# Designing a minibinder for 2-amino-4-hydroxy-6-hydroxymethyldihydropteridine pyrophosphokinase

The target, from a Paracoccaceae bacterium: MSPKPLPKDVSCLCLIGSNQKWLGLPSKDVVIETLRRFQEKNLYVRSLSRFYKTPAFPAGSGPDFANVAIEILFKGESDSLLEIFHSIEKEMGRKREKRWGERTVDIDLISFGTMVFPDVAVQRSWVNLPLAEQMQKAPDRLIVPHPRMQDRAFVLGPLMDIAPDWCHPVTGQTVRQMFEALPEMDKATLEIL

The starting binder: MKKRKVKIIKVEVIDGEYELNLEYDGKNITVDAFFPEGLKDAETLQELLDIFIDIQISRYIKR

The predicted pose of the binder on its target:
Amino acid sequence: MSPKPLPKDVSCLCLIGSNQKWLGLPSKDVVIETLRRFQEKNLYVRSLSRFYKTPAFPAGSGPDFANVAIEILFKGESDSLLEIFHSIEKEMGRKREKRWGERTVDIDLISFGTMVFPDVAVQRSWVNLPLAEQMQKAPDRLIVPHPRMQDRAFVLGPLMDIAPDWCHPVTGQTVRQMFEALPEMDKATLEIL
Amino acid sequence: MKKRKVKIIKVEVIDGEYELNLEYDGKNITVDAFFPEGLKDAETLQELLDIFIDIQISRYIKR
């Protein structure tokens, strides 16, 4: 056997969420249809969490979400993956008239291998941002790992199903550690669908 | 979600890693899945396997 390791697919964690009906499908089935689009775009889904019902964040901002976390194995650059995500989101939105700004499905990149983007200092500044400021501030560019994951039950809960030992490349905390650090009230918002 | 005619040929499980050997429409398909030990509820596991299999075969469906 060759001693040189073959190029490996990059393990990427993603969250897919919907709080909208689409073509008569309830939000859980919208998420399932989105997953079929992953395979049509040659994105290899390796792992699938349970589906969770969670309240919209912040409270009162909309209907409950159906969320699933997945692991995909991807050969390519993160920009290419995001283009595919955006293409799928557009396909799902184009099949139904929507009010301006509303989306049928959100596909969020949580991690891309051990990548830290744009750099450690910027990523850490988002990790350290107090929650009140996070509610008033949104990144103006891609931040990887996801800038708010450490504080969000709707991200960490599904990730516990598929990647509890995933280690945040900036903080050194695992998904399990981040989830266990959440307030009990936040954990209690998770309902298995 | 539409049911599809899929035949499960073999399932191997090691430490939550599932290797599925499937037959669909005359094609043999091998897929890997990870369902961690926390998914020990048989009904939930079966539902996730059905969805996962359906996702994995979607690119073999003719349009």

All structures and outcomes here come from computation, not experiment.

## Round 1: Tyr47, Leu54 and Pro56

Does giving the binder tyrosine in place of Glu47, leucine in place of Asp54 and proline in place of Gln56 sacrifice binding strength?

Yes, predicted strength falls sharply, and no reliable pose emerges. On the binder's helix, Glu47 and Asp54 form salt bridges with the target's Lys28 and Arg36, while Gln56 hydrogen-bonds to its Gln39 and Val45 backbone. The replacements remove all three polar anchors, and proline may also distort the helix.

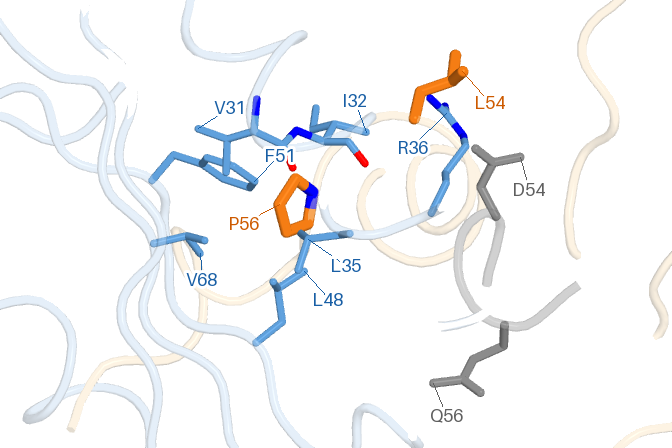
Pro56 and Leu54 are laid onto the earlier pose near the target's Ile32, Leu35 and Arg36, with old side chains gray, new ones orange and target residues blue. These views use one predicted model apiece and draw its polar contacts as dashes; a bond that most other predictions lack is treated as absent in the text.

## Round 2: Tyr39 and Tyr48

True or false: a binder with tyrosine in place of both Leu39 and Leu48 would outperform the best design so far.

False, the two are predicted to roughly tie. Loop residue Tyr39 keeps leucine's contact with the target's Arg50 and adds a hydrogen bond to its backbone. On the helix, Tyr48 trades the target's Ser49 and Arg50 for its Leu48. The binder's Phe34 loses a backbone hydrogen bond to the target's Arg46, so gains and losses may cancel.

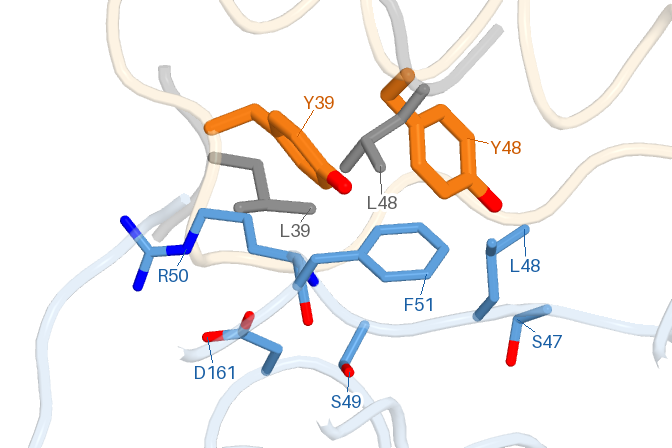
Tyr48 and Tyr39 appear with the target's Leu48, Ser49 and Arg50.

## Round 3: Asp39, Met51 and Asp58

Would dropping the binder with aspartate in place of Leu39, methionine in place of Ile51 and aspartate in place of Ser58 mean missing a better one?

No, predicted binding declines steeply, leaving no trustworthy pose. Leu39 rests against the target's Arg50, and helix residue Ile51 against its Ile32 and Leu48. Disturbing that packing could be costly, as could a negative charge at 58, near the target's Glu40.

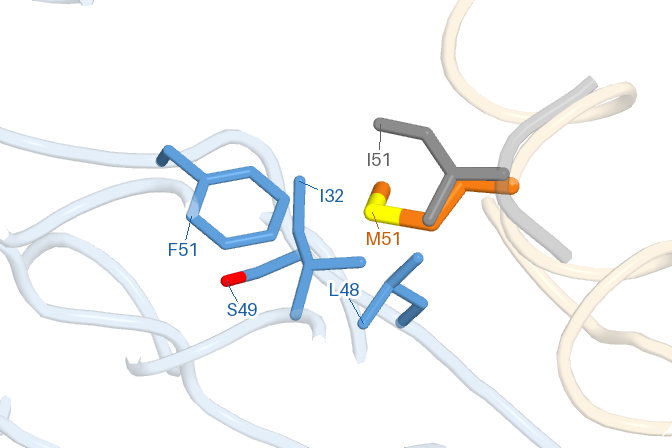
Met51 is overlaid on the earlier pose beside the target's Ile32, Leu48 and Phe51.

## Round 4: Arg34 and Gly59

True or false: arginine in place of the binder's Phe34, with glycine in place of Arg59, would favor binding.

False; predicted binding is essentially unaffected. Like phenylalanine, Arg34 lies against the target's Ile162 from the binder's third strand, but its hydrogen bond goes to that residue's backbone instead of Arg46's. The binder's Arg59 only grazes the target, so glycine has little contact to forfeit.

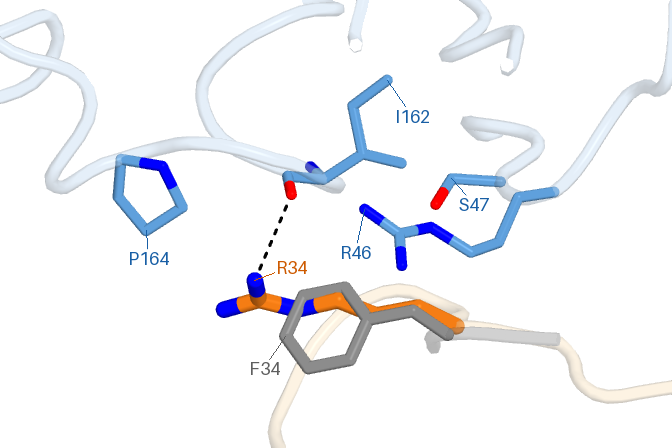
Arg34 is shown with the target's Arg46, Ser47 and Ile162.

## Round 5: Ala36 and Asn59

Does a binder with alanine in place of Pro36 and asparagine in place of Arg59 give up strength?

Yes, a great deal by prediction, and its pose is uncertain. Pro36 presses on the target's Asp161 and Ile162 and probably stiffens its own loop. Since round 4 tolerates losing Arg59, the proline replacement is the likelier cause.

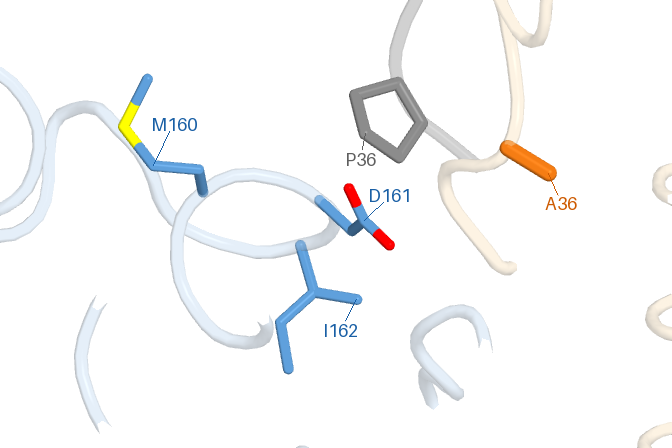
Ala36 is superimposed on the earlier pose by the target's Met160, Asp161 and Ile162.

## Round 6: Ile17, Leu33 and Asp47

True or false: a binder with isoleucine in place of Glu17, leucine in place of Ala33 and aspartate in place of Glu47 would beat the best design so far.

False, it is expected to underperform, with no dependable pose. Isoleucine cannot keep strand residue Glu17's salt bridge to the target's Arg46, and the shorter aspartate may struggle to reach its Lys28. Ala33 has little target contact to lose.

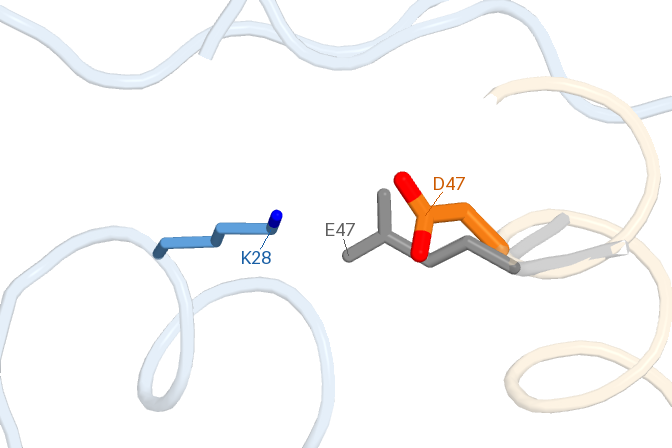
Asp47 is placed on the earlier pose with the target's Lys28.

## Round 7: Lys34 and Asp56

Would discarding the binder with lysine in place of Phe34 and aspartate in place of Gln56 mean losing an improvement?

No, modelled binding is far weaker and the pose unresolved. Aspartate is shorter than glutamine and lacks its hydrogen-bond donor, which may break the links to the target's Gln39 and Val45. Lysine may also sit poorly near the target's Arg46, although round 4 tolerates a positive charge there.

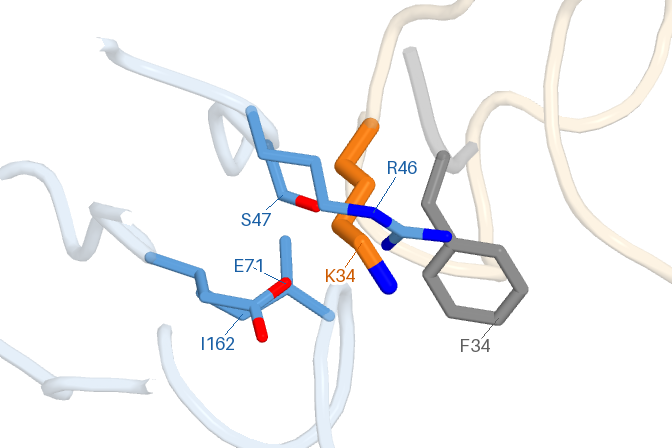
Lys34 is laid onto the earlier pose near the target's Arg46, Glu71 and Ile162.

## Round 8: Lys33 and Lys34

True or false: lysine in place of both Ala33 and Phe34 on the binder would favor binding.

False; it is predicted to disfavor binding heavily, and no convincing pose is found. Adjacent positive charges near the target's Arg46 could upset the backbone pairing made by position 34. Both Lys34 variants fare badly, but neither tests that replacement alone.

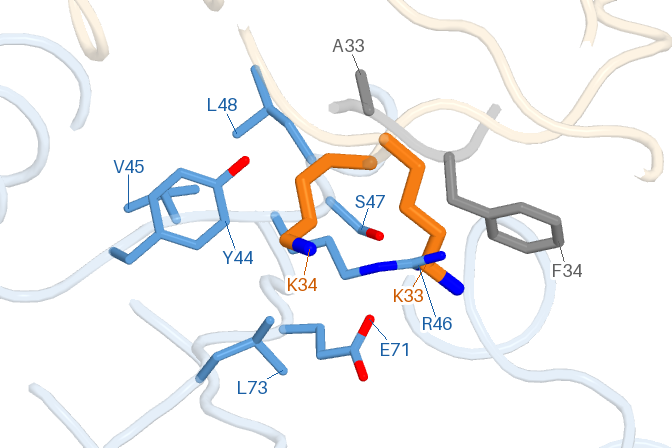
Lys33 and Lys34 are overlaid on the earlier pose along the target's Tyr44 to Leu48.

## Round 9: Leu34, Gln48 and Lys59

Is strength sacrificed with leucine in place of the binder's Phe34, glutamine in place of Leu48 and lysine in place of Arg59?

No, computed strength is roughly preserved. Leu34 merely brushes the target's strand, giving up the hydrogen bond to Arg46. Perhaps in compensation, Gln48 hydrogen-bonds to the backbone of the target's Leu48 and Ser49, and Lys59 settles against its Gln39.

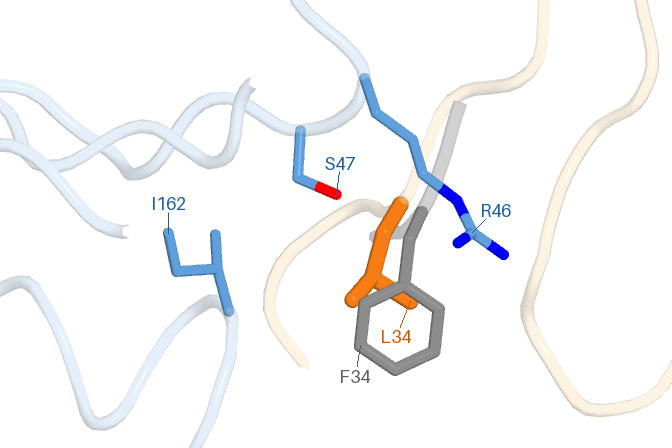
Leu34 appears beside the target's Arg46, Ser47 and Ile162.

## Round 10: Ala47 and Phe55

True or false: a binder with alanine in place of Glu47 and phenylalanine in place of Ile55 would outdo the best design so far.

False, it is predicted to fall short and has no credible pose. Alanine removes the salt bridge to the target's Lys28. Helix residue Ile55 fits against the target's Leu35 and Gln39, where an aromatic ring may be too bulky.

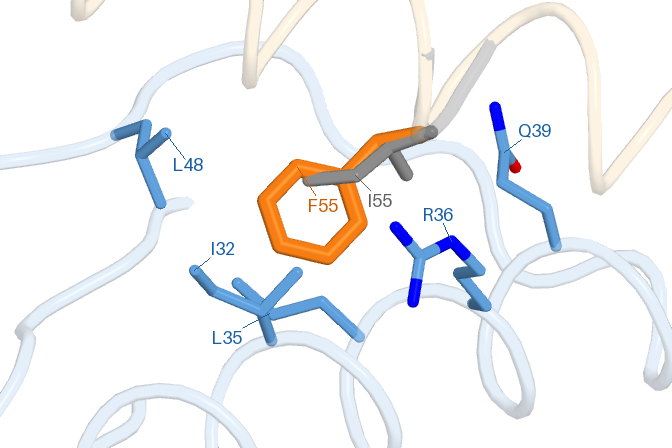
Phe55 is set on the earlier pose among the target's Leu35, Arg36 and Gln39.

## Round 11: Arg34, Met52 and Val55

Would passing over arginine in place of the binder's Phe34, methionine in place of Phe52 and valine in place of Ile55 mean missing a better binder?

Yes, this variant is predicted to bind far better and becomes the best design so far. Arg34 pairs backbone to backbone with the target's Leu48 as well as Arg46, despite the like charge nearby. On the helix, Met52 keeps contact with the target's Val45 and trades Arg46 for Ser47, while Val55 still meets its Leu35 and Gln39. Arg34 brings no gain in round 4, so the slimmer helix residues may be what lets the strands close up, though no replacement is isolated.

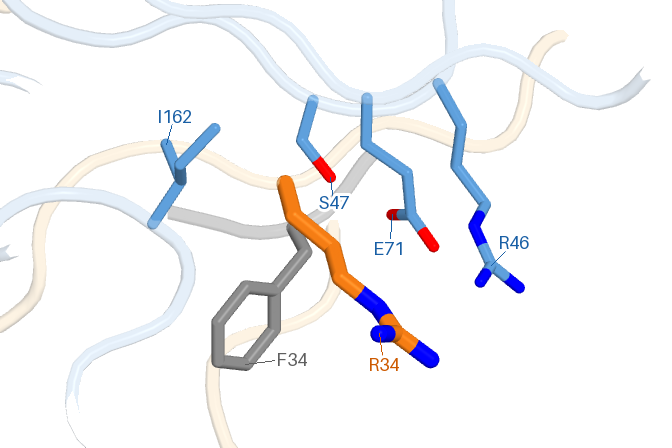
Arg34 is drawn with the target's Arg46, Ser47, Glu71 and Ile162.

## Round 12: Arg17 and Leu35

True or false: arginine in place of the binder's Glu17, with leucine in place of Phe35, would favor binding.

True, predicted binding improves, and both replacements carry forward. By now Glu17 has no steady target contact, and Arg17 makes none either. Loop residue Leu35 touches the target's Leu48 less than phenylalanine does. Elsewhere, the binder's Gln56 gains a hydrogen bond to the target's Tyr44 but loses one to Gln39. These contacts do not explain the gain.

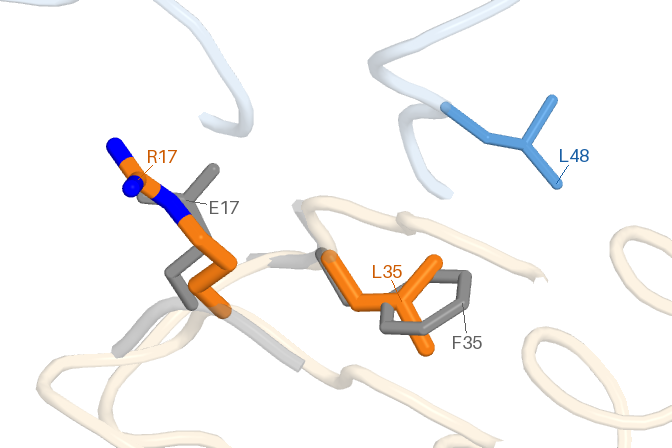
The Leu35 and Arg17 replacements are shown with the target's Leu48.

## Round 13: Tyr32 and Phe33

Does tyrosine in place of the binder's Asp32, with phenylalanine in place of Ala33, cost binding strength?

No, predicted strength improves, making this the best design so far. On the third strand, Tyr32 keeps the hydrogen bond to the target's Tyr44, and Phe33 only skims its Val45 and Arg46. The benefit may be indirect: the binder's Leu35, Asp54 and Gln56 regain contacts with the target's Leu48, Arg36 and Gln39, respectively, although the helix loses some packing on that leucine.

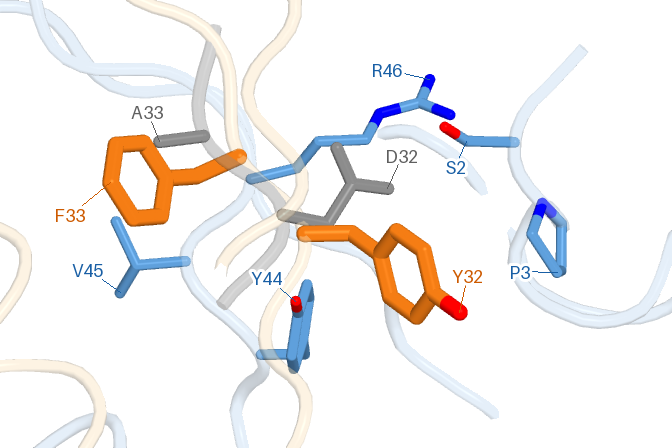
Tyr32 and Phe33 appear with the target's Tyr44, Val45 and Arg46.

## Round 14: Tyr3 and Ala58

True or false: a binder with tyrosine in place of Lys3 and alanine in place of Ser58 would outperform the best design so far.

False, they come out about level in prediction, so neither replacement is kept. Loop position 3 makes no lasting target contact either way. Ala58 still leans on the target's Arg36 but loses serine's hydrogen bond to its backbone, which appears dispensable.

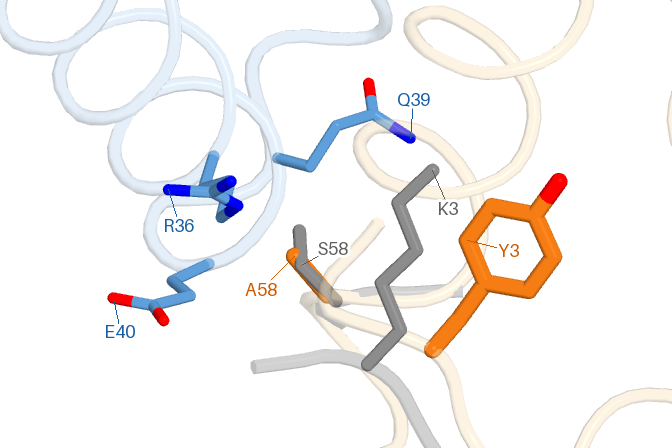
The Ala58 and Tyr3 replacements are shown with the target's Arg36, Gln39 and Glu40.

## Round 15: Ser17, Arg19 and Gln47

Would dropping the binder with serine in place of Arg17, arginine in place of Glu19 and glutamine in place of Glu47 mean overlooking a better one?

No, predicted binding is much poorer, and the pose shifts. Strand positions 17 and 19 have no steady target contact before or after. Neutral Gln47 loses the salt bridge to the target's Lys28, a plausible cause of the slip, and the binder's Tyr32 loses its hydrogen bond to the target's Tyr44.

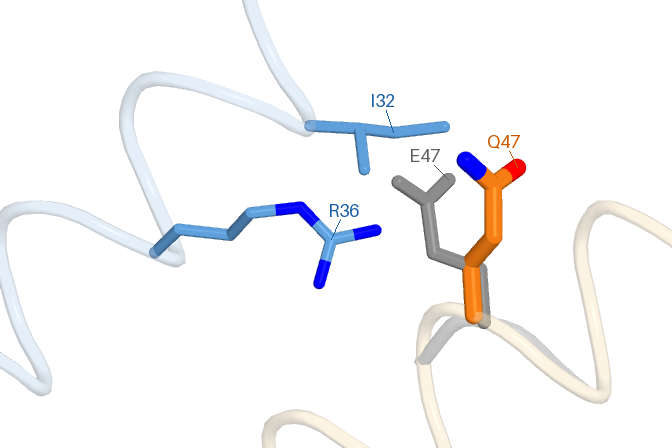
Gln47 is shown near the target's Ile32 and Arg36, with the old binder laid onto the new pose.

## The overall best design

The best design comes from round 13 and also carries the replacements of rounds 11 and 12. It has a confidently modelled interface and is predicted to bind far better than the start.

Its sequence: MKKRKVKIIKVEVIDGRYELNLEYDGKNITVYFRLPEGLKDAETLQELLDIMIDVQISRYIKR

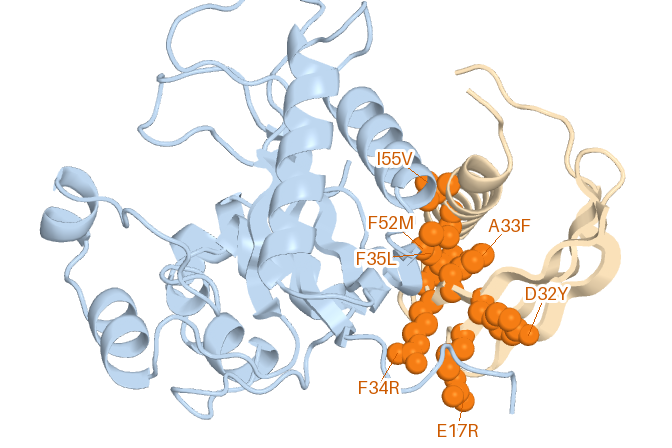
The final complex shows the target in pale blue and the binder in pale orange, with changed side chains as orange spheres.

## What does this target want from a binder?

The predictions favor a binder strand that hydrogen-bonds along the target's Tyr44 to Leu48, with aromatics at 32 and 33 and arginine at 34, followed by Leu35 and Pro36. On the helix, they favor moderately sized hydrophobic side chains: Ile51 against the target's Ile32, Met52 against its Val45, and Val55 against its Leu35.

Polar anchors complete the fit, with the binder's Glu47 meeting the target's Lys28, Asp54 its Arg36, and Gln56 its Gln39 and Val45. Positions 39, 48, 58 and 59 tolerate some variation.

The predictions argue against replacing Glu47, Gln56 or Pro36, and against lysine at 34 or a bulky ring at 55. Every round changes several residues together, so these single-position preferences remain inferences.